# An antibody Fv against *Pyrococcus abyssi* QueD

The target was the putative 6-carboxy-5,6,7,8-tetrahydropterin synthase (QueD) of *Pyrococcus abyssi*.

Target sequence: MKRVVSIKRRIYWTKEFDSSHFLELEYESKCRRLHGHTYRVEVEIEGEPNEHGMIFDFNHLSELIKTLDHKVIVSEKWVRYEEGYVLIEKNDKLLKLPRSEVVVIDKPNVTAEYIAEWISERILENAGENVREIRVRVWEDPRSYAEITLTLKPQGS

Starting Fv, with VH and VL each numbered sequentially: VH: QVQLVESGGGVVQPGRSLRLSCTASKYHFSTYRMHWVRQAPAKGLEWVATISWDAEKKQYADSVEGRFTFSRDNSQDTLYLQLNSLRPEDTAVYYCAMIWYSNEFYFDRWGQGTMVTVSS VL: AIRMTQSPSSFSASTGDRVTITCRASQGISNYVAWYQQKSGKAPKFLIYKASTLQSGVPSRFSGSGSGTDFTLTINSLQSEDFATYYCQQYNSYPLTFGQGTRVEIT

A model of the two together, with the target as the first chain:
Amino acid sequence: MKRVVSIKRRIYWTKEFDSSHFLELEYESKCRRLHGHTYRVEVEIEGEPNEHGMIFDFNHLSELIKTLDHKVIVSEKWVRYEEGYVLIEKNDKLLKLPRSEVVVIDKPNVTAEYIAEWISERILENAGENVREIRVRVWEDPRSYAEITLTLKPQGS
Amino acid sequence: QVQLVESGGGVVQPGRSLRLSCTASKYHFSTYRMHWVRQAPAKGLEWVATISWDAEKKQYADSVEGRFTFSRDNSQDTLYLQLNSLRPEDTAVYYCAMIWYSNEFYFDRWGQGTMVTVSS
Amino acid sequence: AIRMTQSPSSFSASTGDRVTITCRASQGISNYVAWYQQKSGKAPKFLIYKASTLQSGVPSRFSGSGSGTDFTLTINSLQSEDFATYYCQQYNSYPLTFGQGTRVEIT
């Protein structure tokens, strides 16, 4: 491409997942109750192709989102572990669920912002040095999303 | 892949103290639960301690309870293991370890380890 | 604490052999077992979780099985890079505990 000055490459991926959660809020809100969403995740990754010609393997994204699908998502701050179970205690709730049915995130709450951040961090762990930017959007409903953008430094800088 | 780097090991006499550190190359520790696992030359792997992402929940193996203190400074992305009242049986390579995307307690990332030798 | 007992302690094998390592828990732990490979002078390398699920990038010649108290790691066609020490670990409950290790040596 002799007449091209530069090439920027970006991939886009999206998937829905169904999860339940509740929010820790200091004020009255129905979001304090256990409830569900069909979340939509949008992922954009900018970078250069690796040795296999990919910026990022979409299968890793699919496997990551599978870990959230059909689960109850809770903050680590609300849980205790008992022999194959997770005990969740917050907002006058006491739930005992099999460990396999719960995703515990290391965030202080389970807002769309924190879910997006949690996803972006897990994408980062599988990102090679060829990746320059990771963008994650999490939609709780058709009208609103939270977005996290990670701008990556080259290794060794 | 994240790289975990331990430091602070050395040779010390019984009853003395050391402070071990762990850092990461690619991300902030504030997002993850962290662990210490040790390996004595004559023994296999032994889990030592865990700390939550915000340092509010900690657990220790019985062999070190009351002597070791796990802490973290999330503003400097550094983990610490304070080793007090060291005994010869604490002689081991000490690894920091983690899992990055599950509420499970196996270890998919390990540092290369730092050696602690306790001998008179 | 839940004791994890591995057998054998060591094992001599040739390239191409099928190797089976066993791990027994002192009480029921469902499928909360992980397996690690460790080469001399190196940190452990994670292989298997949930007794039978291979970590991404682990060769398909590795497999795990079991539930309850009895677990196995199998290498179906041993390669030269597979000579190492293997550990099981329970993560059913704290304290987290490991088996004592099984050393797979070249004949």

All structures and effects on binding were computed, not measured.

## Round 1: VH Tyr32Thr, VH Arg109Tyr and VL Tyr32Gln

In the starting design, the first parent, VH Tyr32 (CDR-H1) lay against target Arg122, VH Arg109 (CDR-H3) grazed target Glu125, and VL Tyr32 (CDR-L1) rested on target Arg99. The triple mutant was predicted to bind far more weakly and was set aside.

It could not be placed on the target with confidence. Aromatic rings stack well against arginine, so losing either tyrosine may have mattered, but the mutations were not separated.

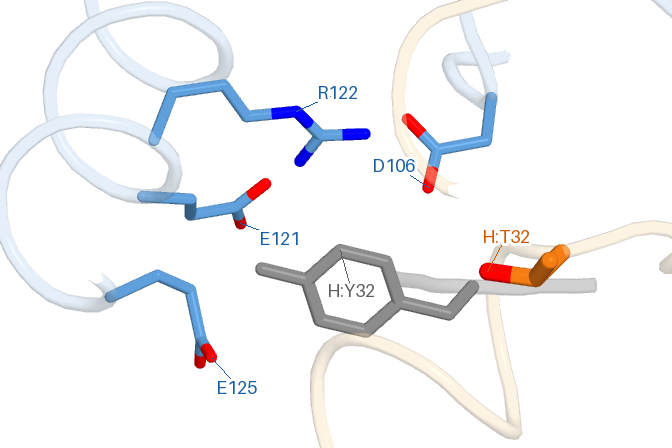
VH Tyr32Thr, with the old side chain in gray, the new one in orange, and target Asp106, Glu121, Arg122 and Glu125 in blue. Throughout, dashed lines are the polar contacts of just the one model drawn; the text follows the consensus of the predictions, so the two can differ.

## Round 2: VH Arg33Asn, Met98Gln and Asn103Val

VH Arg33 (CDR-H1) formed a salt bridge with target Glu76, and its backbone hydrogen-bonded to target Asp106. In CDR-H3, VH Met98 had no steady partner and VH Asn103 leaned on target Val104. By the model, this variant was much less likely to bind, and the parent was kept.

No reliable complex emerged. Removing the positive charge opposite target Glu76 was one plausible cause; another was that valine lacks the hydrogen-bonding amide of asparagine.

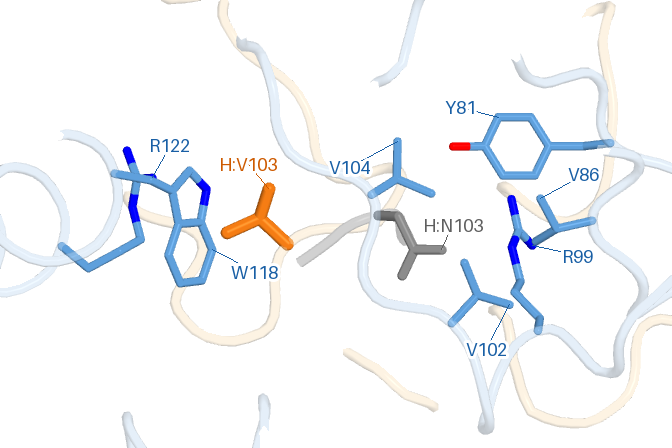
VH Asn103Val, shown with target Tyr81, Arg99, Val102 and Val104.

## Round 3: VH Trp100Glu

VH Trp100 (CDR-H3) packed against target Arg122 and Glu125, with a hydrogen bond from its backbone to the arginine. Glutamate here was predicted to weaken binding severely and was not retained.

This mutation alone left the binding geometry uncertain. It probably both removed a broad packing surface and brought a repelling charge toward target Glu125.

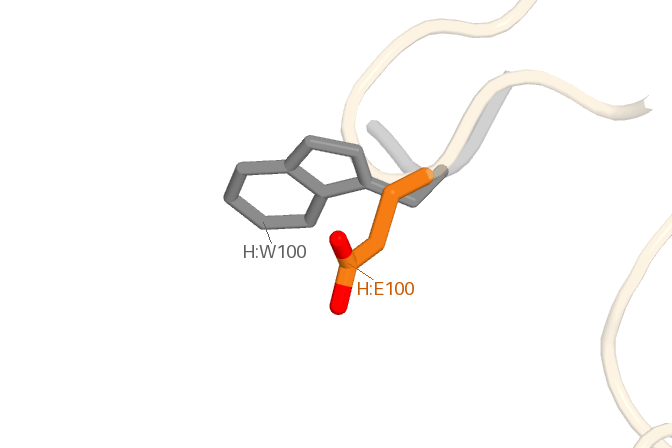
VH Trp100Glu, with the parent overlaid on the new pose and no target residue near enough to draw.

## Round 4: VH Trp53Tyr, Met98Lys and Arg109Tyr

VH Trp53 (CDR-H2) sat against target Glu76, Lys77, Asp106, Lys107 and Pro108, hydrogen-bonding to the glutamate. VH Met98 made no lasting contact, and VH Arg109 only brushed target Glu125. The variant was predicted to bind far more tightly and became the parent.

VH Lys98 formed a salt bridge with target Glu125, which also gained a hydrogen bond from VH Tyr32. VH Tyr53 kept the packing without the hydrogen bond, and VH Tyr109 remained peripheral. VH Trp100 traded target Glu125 for Leu64, while VH Glu104 lost its salt bridge to target Arg99. The new charge pair was the likeliest source of the gain, although no variant isolated it.

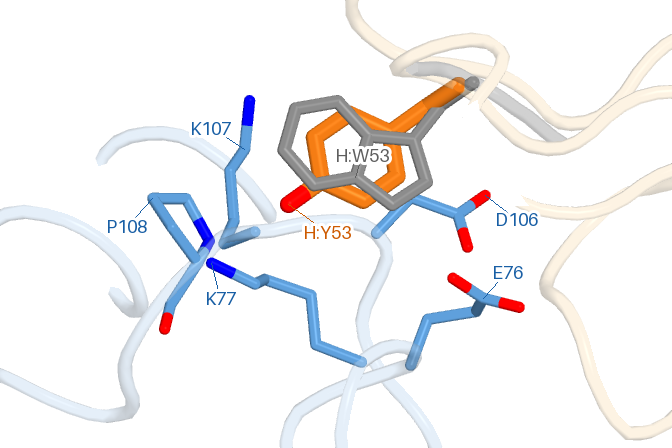
VH Trp53Tyr beside target Glu76, Lys77, Asp106, Lys107 and Pro108.

## Round 5: VH Lys26His and Lys57Asn

VH Lys26 (CDR-H1) just reached target Leu124 and Gln155. VH Lys57 (CDR-H2) formed a salt bridge with target Glu76 and hydrogen bonds to the backbone of target Glu76 and Val79. The pair was predicted to be strongly deleterious, so the parent stood.

VH His26 hydrogen-bonded to target Gln155, but VH Asn57 held no steady contact. The loss probably arose there, since a short, neutral amide could match neither the reach nor the charge of lysine.

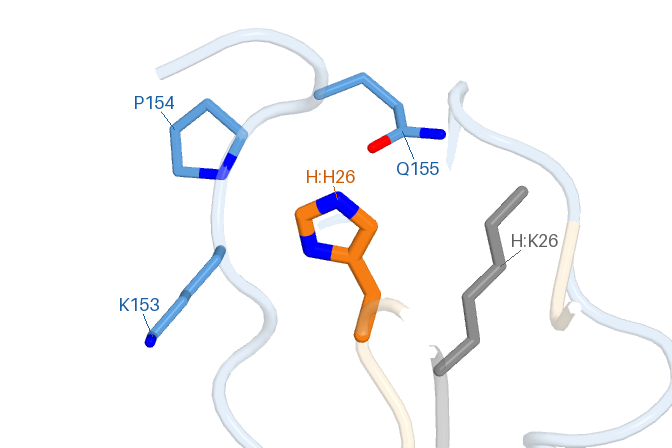
VH Lys26His near target Lys153, Pro154 and Gln155.

## Round 6: VH Ser102Leu and Phe105Met

In CDR-H3, VH Ser102 touched target Val104 and hydrogen-bonded to target Asp106 and, through its backbone, Tyr81. VH Phe105 lay against target Tyr81 and Arg99. The mutations were predicted to weaken binding and were dropped.

VH Leu102 packed more widely but lost the bond to target Asp106. VH Met105 left target Tyr81 and scarcely met Arg99, and VH Lys57 lost its salt bridge. The added contacts apparently could not make up for the missing ring and polar interactions.

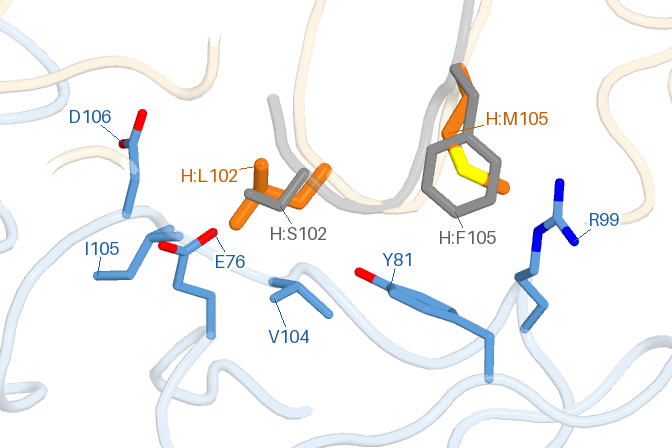
VH Ser102Leu and Phe105Met with target Glu76, Tyr81, Arg99, Val104, Ile105 and Asp106.

## Round 7: VH Tyr27Met and Phe105Trp

VH Tyr27 (CDR-H1) made glancing contact with target Leu124, while VH Phe105 covered target Tyr81 and Arg99. The variant was predicted to bind slightly more tightly, and both mutations were carried forward.

VH Met27 stayed marginal, and VH Trp105 kept the same partners with a larger ring. VH Lys26 gained a salt bridge to target Glu129, and VH His28 a hydrogen bond to target Glu121. Either the broader ring or this adjustment of CDR-H1 could have supplied the small gain.

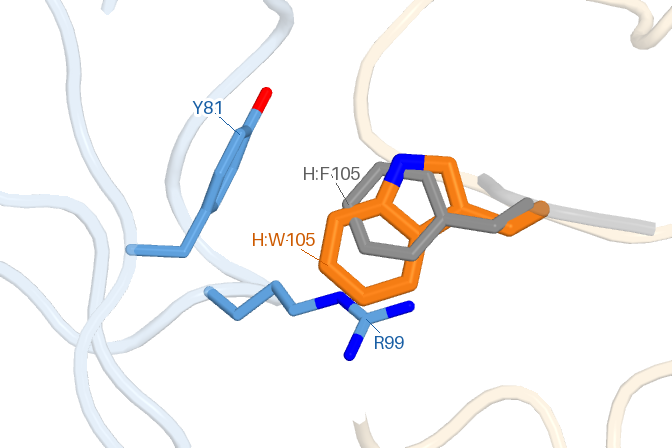
VH Phe105Trp against target Tyr81 and Arg99.

## Round 8: VL Tyr32Gln

VL Tyr32, which rested on target Arg99, was now mutated alone. The change was predicted to be neutral, and the parent was kept.

VL Gln32 only skimmed the arginine, but VH Asn103 gained contact with it, perhaps compensating. Since VH Arg109Tyr had also been accommodated, VH Tyr32Thr became the likeliest cause of the loss in round 1, although the backgrounds differed.

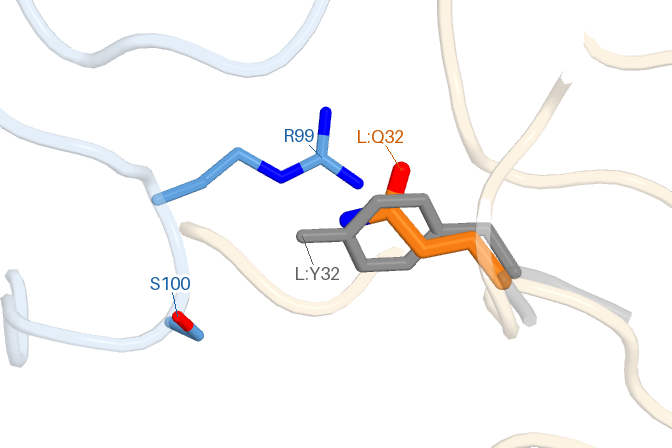
VL Tyr32Gln near target Arg99 and Ser100.

## Round 9: VL Asn92Tyr

VL Asn92 (CDR-L3) hydrogen-bonded to target Glu83 through its side chain and to target Arg99 through its backbone. Tyrosine was predicted to strengthen binding slightly and entered the parent.

VL Tyr92 preserved the backbone bond and lay across target Glu83 and Gly84. Glycine leaves a loop's backbone exposed, which probably offered the ring a flat surface.

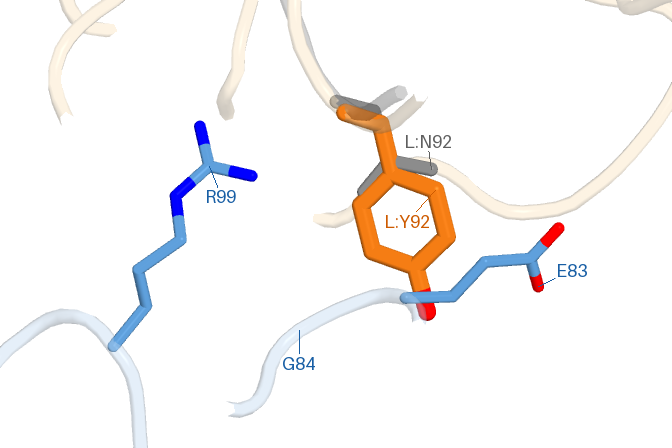
VL Asn92Tyr with target Glu83, Gly84 and Arg99.

## Round 10: VH Tyr101Ile and VL Tyr91Trp

VH Tyr101 (CDR-H3) packed against target Thr67, Val103 and Trp118, and the backbone of VL Tyr91 (CDR-L3) hydrogen-bonded to target Arg99. By the model, the variant was about as likely to bind as the parent, which was retained.

VH Ile101 still met target Thr67 and Trp118, and VL Trp91 kept the backbone bond. Neither position appeared to require tyrosine.

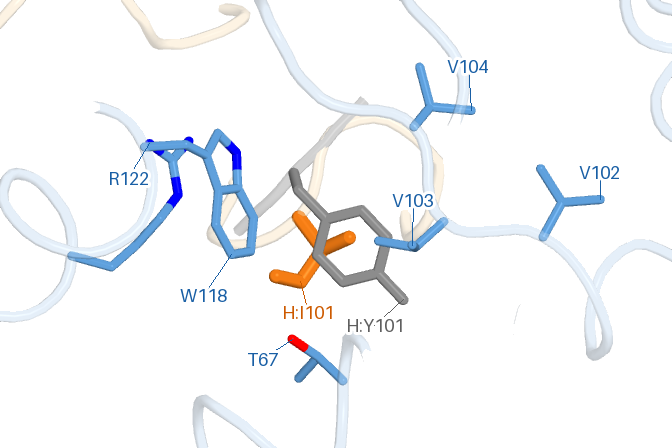
VH Tyr101Ile with target Thr67, Val103, Trp118 and Arg122.

## Round 11: VH Thr31Asn and Ser52Lys

VH Thr31 (CDR-H1) touched target Lys107 and hydrogen-bonded to target Glu121; VH Ser52 (CDR-H2) grazed target Glu76. The double mutant was predicted to bind far more weakly and was discarded.

VH Asn31 hydrogen-bonded to target Glu117 and Glu121, and VH Lys52 pressed against target Glu76 without forming a salt bridge. VH Lys57 lost its bond to that residue's backbone. The contacts did not clearly explain so large a loss, though another cation may have crowded a site already served by VH Arg33 and Lys57.

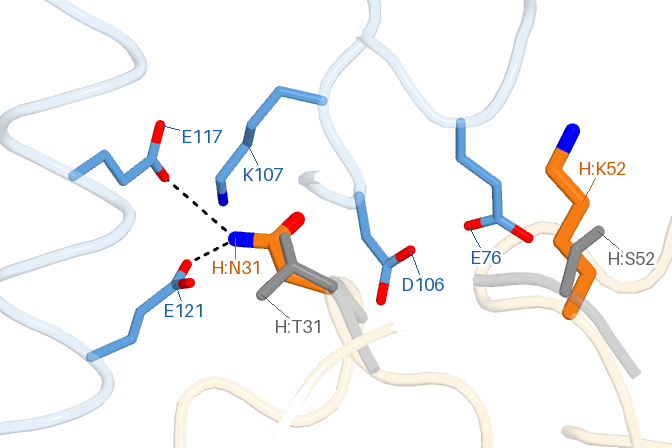
VH Thr31Asn and Ser52Lys with target Glu76, Asp106, Lys107, Glu117 and Glu121.

## Round 12: VH His28Asn, Thr31Gly and Tyr101Ala

In CDR-H1, VH His28 and Thr31 both hydrogen-bonded to target Glu121, while VH Tyr101 in CDR-H3 lay against target Thr67, Val103 and Trp118. Shrinking all three was predicted to be beneficial, and the variant became the parent.

VH Asn28 bonded to both target Glu117 and Glu121, whereas VH Gly31 and Ala101 made only faint contact. VH Tyr32 gained packing on target Glu121 and a hydrogen bond to its backbone, and VH Trp100 reached target Trp118. Smaller neighbors may have let these aromatics settle closer, but no single mutation could be credited.

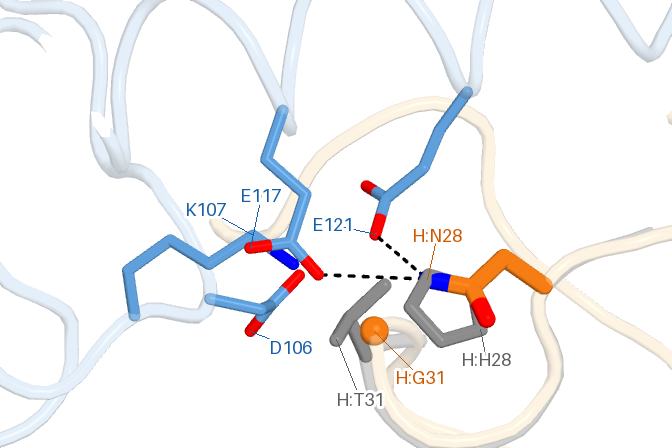
VH His28Asn and Thr31Gly with target Asp106, Lys107, Glu117 and Glu121.

## Round 13: VH Ser102Asn

VH Ser102 still touched target Val104 and hydrogen-bonded to target Tyr81 and Asp106. Asparagine was predicted to leave binding essentially unchanged, so serine stayed.

VH Asn102 preserved these interactions and added a side-chain bond to target Tyr81. VH Lys26 and Lys57 lost their salt bridges, however, which may have offset the local gain.

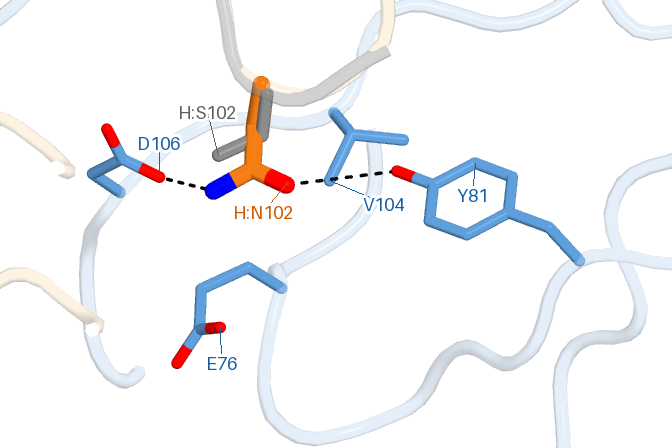
VH Ser102Asn with target Glu76, Tyr81, Val104 and Asp106.

## Round 14: VH Lys26His and Asn103Phe

VH Lys26 paired with target Glu129. VH Asn103 packed against target Tyr81 and Val104 and hydrogen-bonded to the strand backbone at target Val102 and Val104. Together the mutations were predicted to be neutral and were not adopted.

VH His26 again bonded to target Gln155, while VH Phe103 lay against target Val103, Val104 and Trp118. Nonpolar packing apparently stood in for the lost hydrogen bonds. The tolerance of histidine here also pointed to VH Lys57Asn as the costly mutation in round 5.

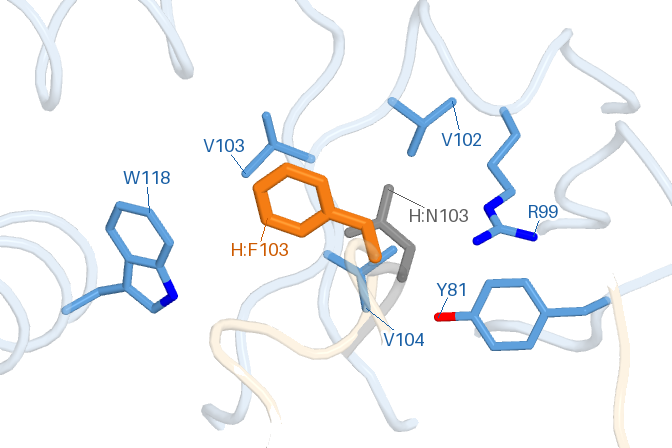
VH Asn103Phe with target Tyr81, Val102, Val103, Val104 and Trp118.

## The final design

The round 12 variant was the best overall and was predicted to bind far more tightly than the start. It carried VH Tyr27Met, His28Asn, Thr31Gly, Trp53Tyr, Met98Lys, Tyr101Ala, Phe105Trp and Arg109Tyr, together with VL Asn92Tyr.

Final Fv: VH: QVQLVESGGGVVQPGRSLRLSCTASKMNFSGYRMHWVRQAPAKGLEWVATISYDAEKKQYADSVEGRFTFSRDNSQDTLYLQLNSLRPEDTAVYYCAKIWASNEWYFDYWGQGTMVTVSS VL: AIRMTQSPSSFSASTGDRVTITCRASQGISNYVAWYQQKSGKAPKFLIYKASTLQSGVPSRFSGSGSGTDFTLTINSLQSEDFATYYCQQYYSYPLTFGQGTRVEIT

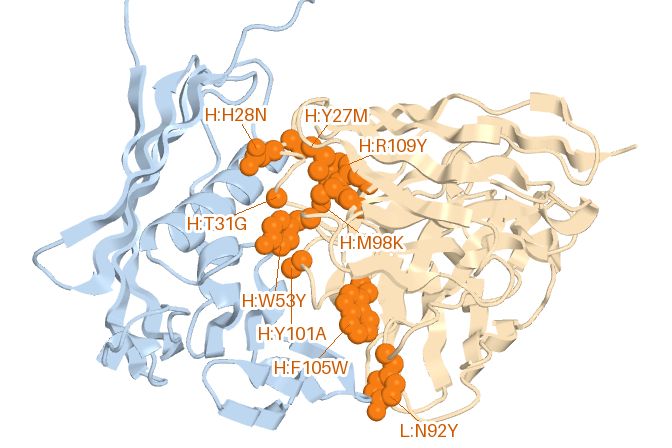
The final complex, with the target in pale blue, the binder in pale orange and side chains that differ from the start as orange spheres.

## What this target wants from a binder

The predictions favored well-placed positive charges opposite the target's helical glutamates: VH Lys98 at target Glu125, and VH Arg33 and Lys57 at target Glu76. They also favored aromatic packing, with VH Trp100 and Tyr32 around target Arg122, VH Tyr53 on the target loop from Asp106 to Pro108, VH Trp105 against target Tyr81 and Arg99, and VL Tyr92 over target Glu83 and Gly84. Of these positions, only VH 100 and VL 92 were tested singly.

Small residues at VH 31 and 101 were favored in combination with VH Asn28. VH 102 accepted compact polar side chains able to bond to target Asp106, and VH 103 appeared to accept either an amide or a ring.

The clearest thing to avoid was an acid in place of VH Trp100. Combined mutations also argued against removing the rings at VH 32 and 105, neutralizing VH Arg33 or Lys57, or adding a long cation at VH 52, where target Glu76 already had its partners.